Reading substitutions in a minibinder for a hydrophobic surface binding protein

The surface this binder covers is made of helices and a loop, where methionines and other nonpolar side chains lie among polar and charged ones. It belongs to a hydrophobic surface binding protein from Agaricaceae. All structures and binding outcomes here are predictions from modeled interfaces, not measurements.

Target sequence: MQFKSLFFVVSIVAAAFAAHTVDDITAGLSKVDAAVTTLQTGISSFPQNGGNMQQAMNVHNSVDDVVAAVEATLKVAVDIEGPVSVDDGKTILNIFHNMVPIINVGLNAVVEKKDALVSLGIGRAQAIIALDLQHLLKAVVDLETSLLAITPPECLDEAKTLAASVKASLDASIKVYVA

Starting binder, 77 residues: QSARELLRGPNRDEIMRFFLKLLGDIEDEEEFRRESREMFEKFFEGELDEEEFEEFFEDFYEDLLERYREIRRRRRQ

Backbone model:
Amino acid sequence: MQFKSLFFVVSIVAAAFAAHTVDDITAGLSKVDAAVTTLQTGISSFPQNGGNMQQAMNVHNSVDDVVAAVEATLKVAVDIEGPVSVDDGKTILNIFHNMVPIINVGLNAVVEKKDALVSLGIGRAQAIIALDLQHLLKAVVDLETSLLAITPPECLDEAKTLAASVKASLDASIKVYVA
Amino acid sequence: QSARELLRGPNRDEIMRFFLKLLGDIEDEEEFRRESREMFEKFFEGELDEEEFEEFFEDFYEDLLERYREIRRRRRQ
Repeated sequence: MQFKSLFFVVSIVAAAFAAHTVDDITAGLSKVDAAVTTLQTGISSFPQNGGNMQQAMNVHNSVDDVVAAVEATLKVAVDIEGPVSVDDGKTILNIFHNMVPIINVGLNAVVEKKDALVSLGIGRAQAIIALDLQHLLKAVVDLETSLLAITPPECLDEAKTLAASVKASLDASIKVYVA
Repeated sequence: QSARELLRGPNRDEIMRFFLKLLGDIEDEEEFRRESREMFEKFFEGELDEEEFEEFFEDFYEDLLERYREIRRRRRQ
């Protein structure tokens, strides 16, 4: 009995220390999706006129939340040896198919609302948003690089297209705020 | 009162971090106070009368200044 109980405990502990899996990636991407949705909603609803500093703070915090969720997912992704299965690749691609349009709408809104945000007229508002977008770009590029490295060949063309779309939107948004 | 709730809850720390991201690079402490007061006024616009504003700002600024001085000390090292 004692010998069998020890074997059972060892088996449970070994399973608890298992390497990261694709399910950990999709859980991370679910958190990214929620954060991106909050950001898109927050910046899209920011008034063209009559916005306030509390609304601006909420937008800034939303970008930080996206960066944090992306960085958390990156930590999982770098531990996965690829390529993943074609089915797992398609699952991840489907999540990005749904999320990328939301990201791009949010980034377009950040560009459209620049004058509204900057007109609040306090401190380094434009510089802070530029820094936020640069942090987001770095986090996104790092995650995309890690995910592309584990992408099966059947999924690679589509994955590169989605990655390029987001990067292009981020690059365009940064140029508006850095200029 | 919305300002009272924001300044007493977990949002107080969040608001202070936001102020410091916008204003923490200001090197002159007198300029930092002026800019912080202006930002506080805009942040709570229409929520505080003149007497409440002075009381709430001085309470907020006391804590904000302590954090600002810590940031300035680290950057001088």

Initially, the binder's second helix lays I15, F18 and L22 against target residues including M53, M57, H60 and I128. Its third helix adds M39 and F43, while K21 and D25 form salt bridges to target D64 and R124. Each mutant is built from the running best and compared with it, and substitutions always refer to the binder.

What does M39H do in the third helix? It is expected to help, and becomes the running best. Methionine touched only target M53. Histidine keeps that contact, reaches target I122 and hydrogen-bonds to the backbone of target G123, while binder F19 also meets M53. A ring with a polar edge seems suited to this junction of nonpolar side chains and exposed backbone.

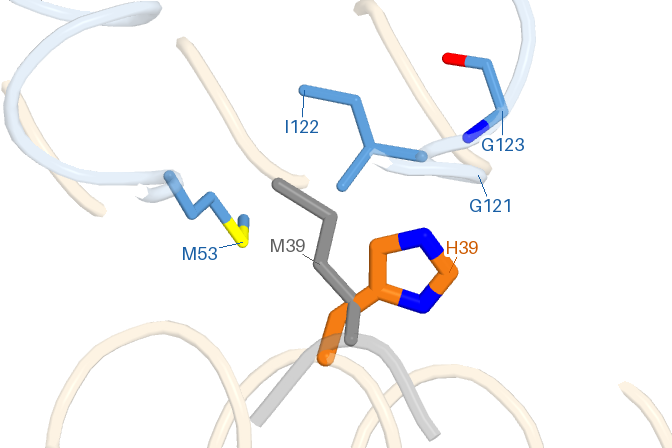
M39H beside target M53, I122 and G123, with the old side chain gray, the new one orange and target residues blue. Here and below, any dashes link polar atoms that lie close in one sampled model; the text counts only contacts that most of the models share.

How does L6Q+I15L+F18Y+F19Y fare? Predicted affinity decreases sharply, and no reliable bound arrangement emerges. L6 only grazed target Q54, but I15, F18 and F19 covered the target's M53 and M57. Adding hydroxyls near these methionines may be costly, though no single substitution can be blamed.

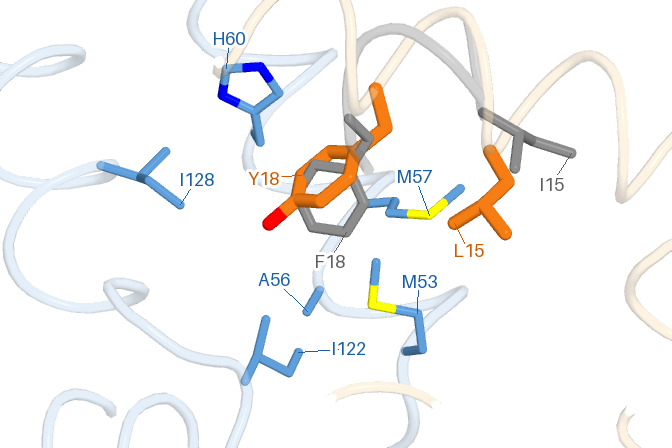
F18Y and I15L with target M53, M57 and H60.

What follows from K42M in the third helix? This mutant is expected to be a weaker binder. Lysine hydrogen-bonded to the backbone of target G121, whereas methionine only brushes target M53 and L120. In this setting it apparently gives up a polar anchor for little packing.

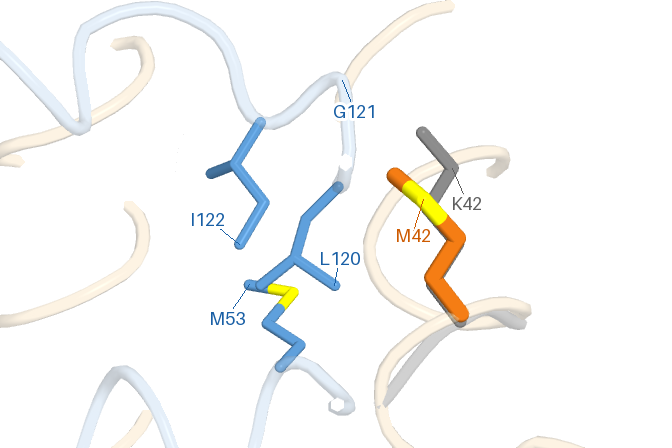
K42M near target M53, L120 and G121.

What is the effect of F18N+H39T? The pair is predicted to be severely damaging, leaving the binder's placement uncertain. F18 spanned target M53, M57 and H60, and H39 reached the target loop. Small polar replacements probably cannot fill the space of these rings, but their separate costs are unknown.

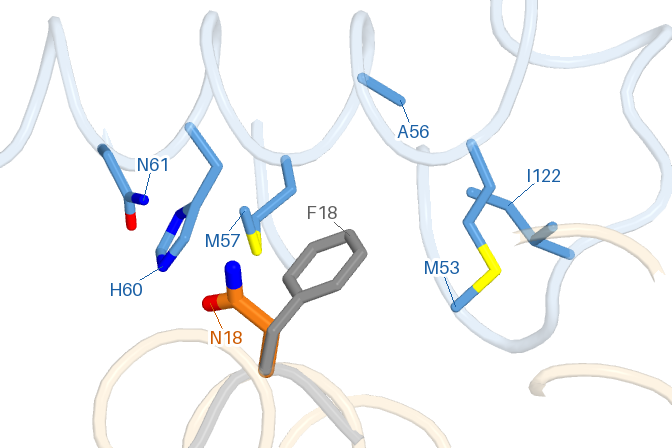
F18N laid onto the earlier design's pose, near target M53, M57 and H60.

How does H39N compare? It is expected to hurt. Asparagine still touches target M53 but loses I122 and the bond to G123, although binder L22 gains contact with target R124. Hydrogen-bonding ability seems insufficient without the reach and shape to use it.

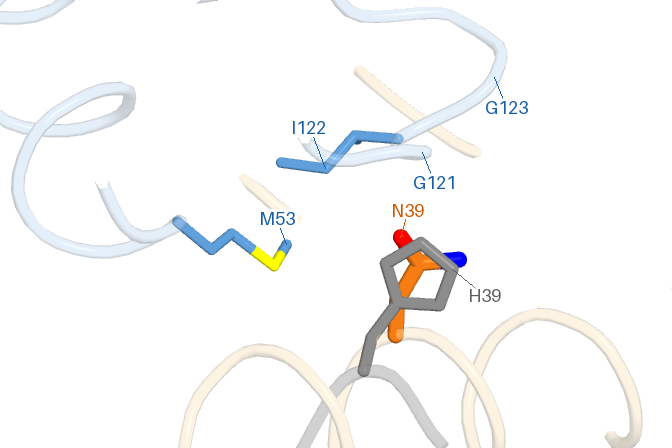
H39N with target M53, I122 and G123.

Where does K21R+F43M lead? It yields a much weaker predicted binder that cannot be placed with confidence. K21 engaged target H60, D64, R124 and I128, while F43 rested on target M53, Q54 and M57. Arginine keeps the charge and methionine stays nonpolar, but both change shape, and either could be responsible.

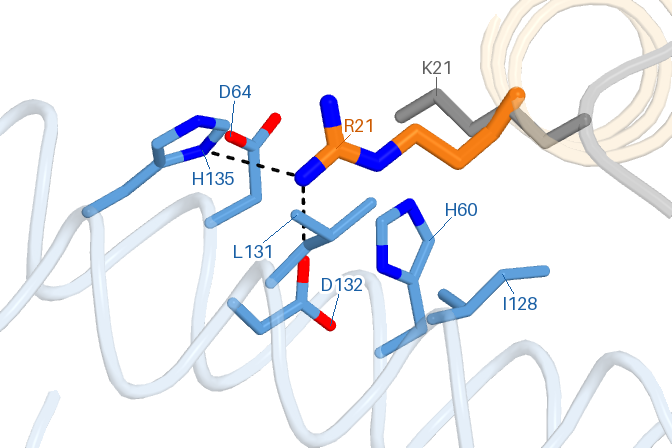
K21R near target H60, D64 and I128.

What happens with K21L in the second helix? Predicted affinity increases, making this the running best. Leucine gives up the salt bridge to target D64 and the hydrogen bond to H60, yet still lies against H60 and I128 and keeps the backbone bond to R124. Nonpolar packing here may be worth more than charge, since burying a lysine means stripping away its water.

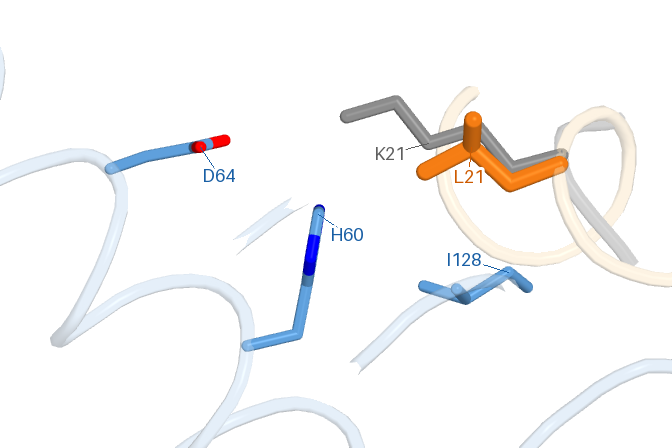
K21L with target H60, D64 and I128.

What comes of E14K+H39Y? The pair is predicted to be advantageous and is carried forward. Tyrosine reproduces histidine's contacts with target M53, I122 and G123, and residue 14 only skims target M57 and N61 with either charge. Binder K42 trades its bond to target G121 for contact with M53, and binder L22 leaves target G123. These contacts neither explain the gain nor show which substitution supplies it.

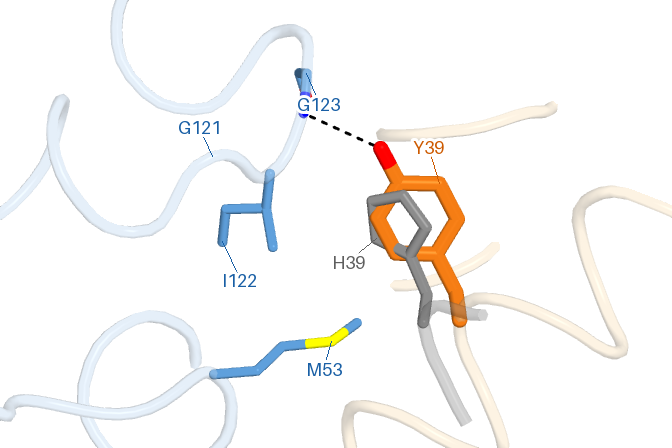
H39Y beside target M53, I122 and G123.

What about L22A+Y39H+K42M+E47Q? This mutant is expected to be a stronger binder and becomes the running best. Alanine at 22 touches target G123 instead of I128, while binder F18 gains target I122 and I128, perhaps using the vacated room. Binder D25 gains packing against target R124. H39 keeps tyrosine's contacts, and Q47 loses glutamate's hydrogen bond to target Q54.

M42 lies against target M53, as lysine did. The G121 bond was already gone, which may explain why K42M is acceptable in this setting. Credit belongs to the combination.

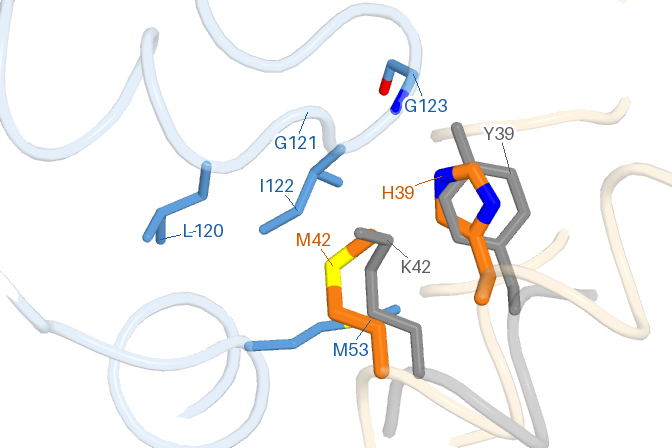
Y39H and K42M near target M53, G121, I122 and G123.

What does L6P do in the first helix? Predicted affinity decreases. Leucine had only a faint contact with target Q54, and proline has no lasting one. So small a loss explains little, and proline may instead disturb the helix.

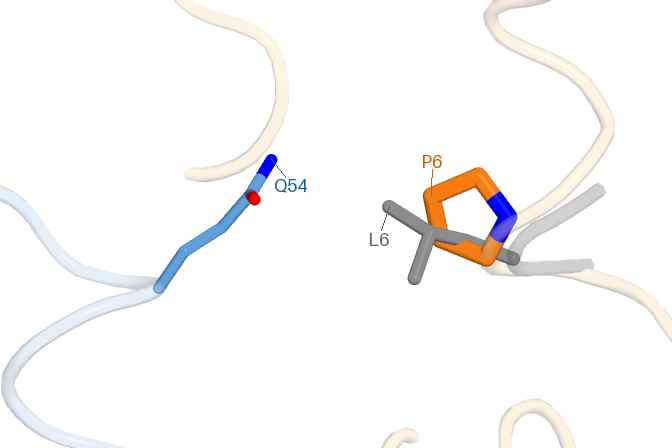
L6P with target Q54.

How does F18R+L21N+D25L+F44D turn out? It is expected to hurt badly, with no dependable model of the complex. The substitutions put charge at the extensively packed F18, make L21 polar, remove D25's salt bridge to target R124, and charge F44, which scarcely met target Q54. Lost nonpolar packing is a plausible cause, though the effects cannot be separated.

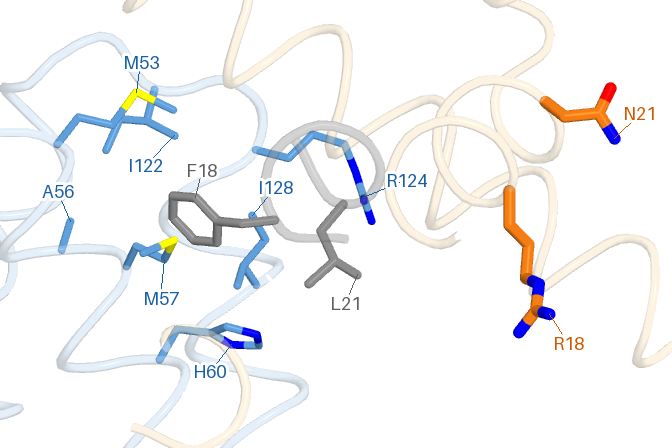
F18R and L21N laid onto the earlier design's pose, near target M53, M57, H60 and I128.

What results from S2T+L6M+A22P+E58A? The mutant is expected to be a far weaker binder. Binder positions 2 and 58 make no lasting target contact, and M6 settles against target Q54. Proline at 22 adds target I122 and I128 to alanine's G123 contact. However, binder F18 gains target A56 while losing M53 and I128, and binder F19 also leaves M53. Proline may distort the second helix, though it is not tested alone.

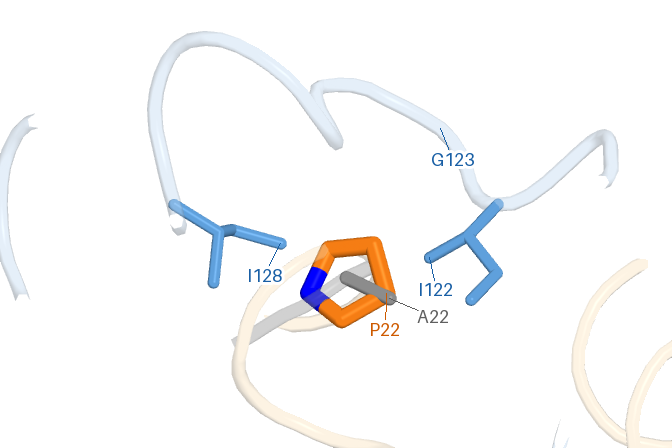
A22P with target I122, G123 and I128.

What does H39L bring? Predicted affinity decreases steeply. Leucine retains target M53 but loses I122 and cannot make the side-chain bond to G123. Binder M42 gains target G121, but binder F18, F19 and L21 lose links to target I122, M53 and R124, respectively. The ring at 39 appears to help seat the neighboring helix too.

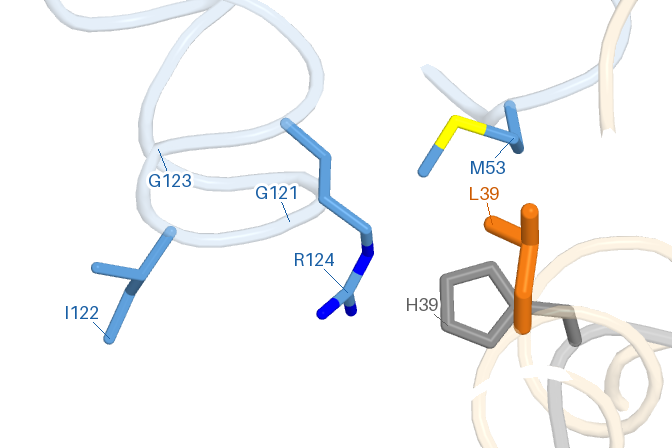
H39L near target M53, I122, G123 and R124.

How does D25E, in a binder loop, fare? It is predicted to be tolerated, with about the same affinity, and is not kept. The longer glutamate still touches target R124 but loses the salt bridge, and binder F18 slips off target I128. Neither lost interaction seems essential.

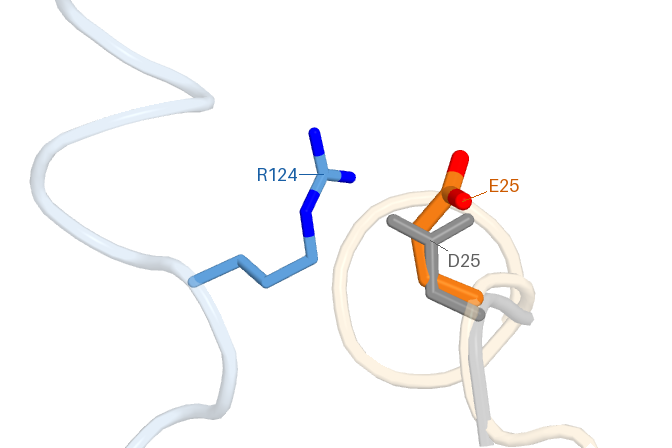
D25E beside target R124.

What is the outcome of L21V? It is predicted to be damaging. Valine keeps target I128 and the backbone bond to R124 but no longer reaches H60, and binder F18 again loses I128. Since that last loss also accompanied D25E, valine's shorter reach or poorer fit in a helix is the likelier cause.

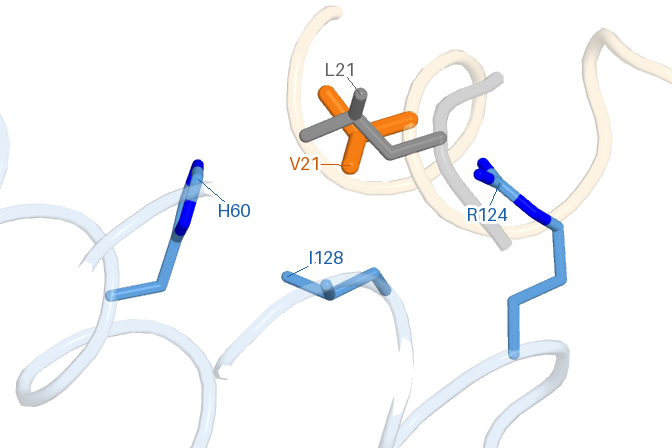
L21V with target H60, R124 and I128.

What do the charge reversals R33E+E45K do? Predicted affinity is essentially unchanged, so the running best stays. Neither position, in the third helix or the following loop, holds a contact with the target before or after, which fits the outcome.

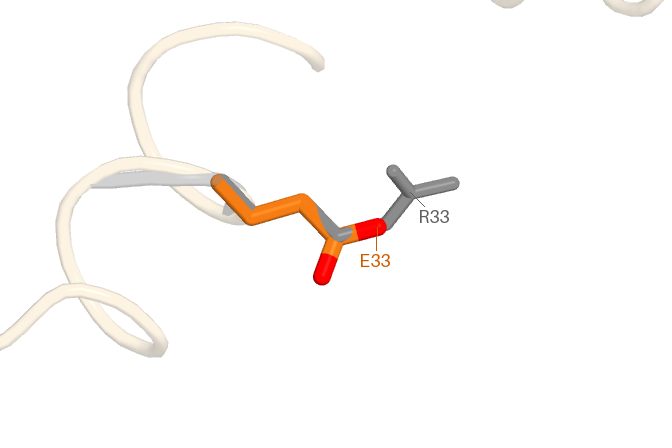
R33E, with no target residue close enough to be drawn.

What follows from I15E+F18L+F19V+F44W? The set is expected to hurt greatly, and the binding arrangement becomes uncertain. I15 lay on target M57, F19 on M53 and F18 across both, while F44 was peripheral. Adding charge and removing rings probably undermines this nonpolar cluster, though individual effects are unresolved.

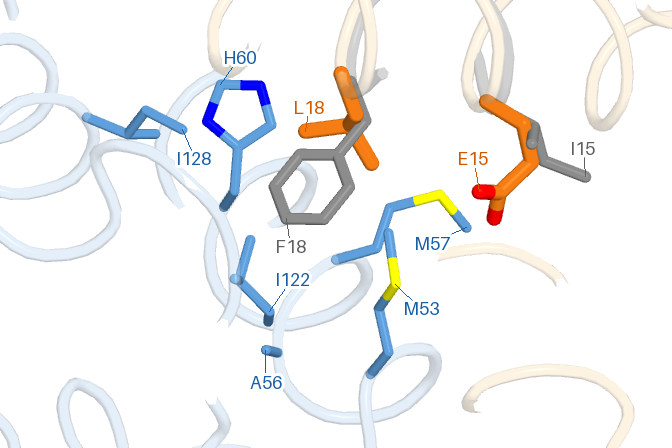
F18L and I15E laid onto the earlier design's pose, near target M53, M57 and H60.

And G9E? It is expected to make little difference and is not adopted. Neither glycine nor glutamate at this loop position steadily touches the target, so the added charge apparently has no partner there.

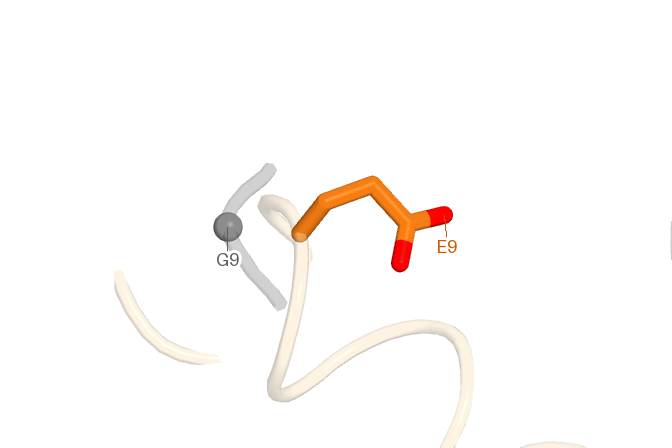
G9E, with no target residue near enough to be shown.

The overall best carries E14K+K21L+L22A+M39H+K42M+E47Q. It is expected to be a far stronger binder than the start, and its interface is modeled with confidence.

Final binder: QSARELLRGPNRDKIMRFFLLALGDIEDEEEFRRESREHFEMFFEGQLDEEEFEEFFEDFYEDLLERYREIRRRRRQ

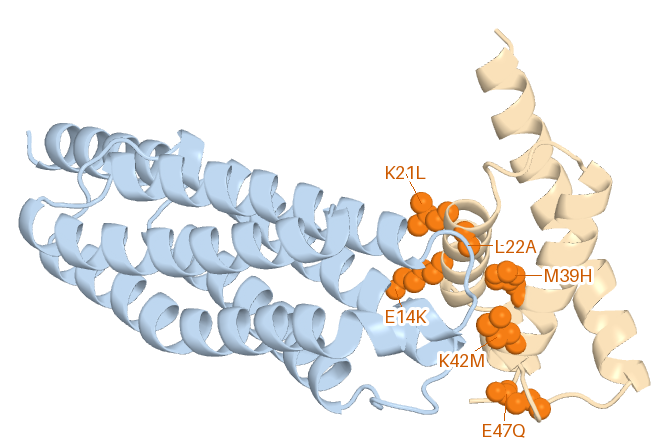
The final complex, with the target pale blue, the binder pale orange and side chains that differ from the start as orange spheres.

For this target, the predictions favor nonpolar cover over M53 and M57, supplied by binder I15, F18, F19, M42 and F43. Every mutant replacing F18 or F43 fares far worse, although each also carries other substitutions. Binder position 39 favors a ring with a hydrogen-bonding group, histidine or tyrosine, that spans target M53 and I122 and bonds to the G123 backbone. Position 21 favors leucine, long enough to meet both target H60 and I128. Alanine at 22 and methionine at 42 are supported only in combination, and the salt bridge from D25 to target R124 appears optional.

The predictions argue against leucine or asparagine at 39 and valine at 21. They also suggest avoiding proline in the binder's helices, and polar or charged replacements in the cluster covering the target's methionines.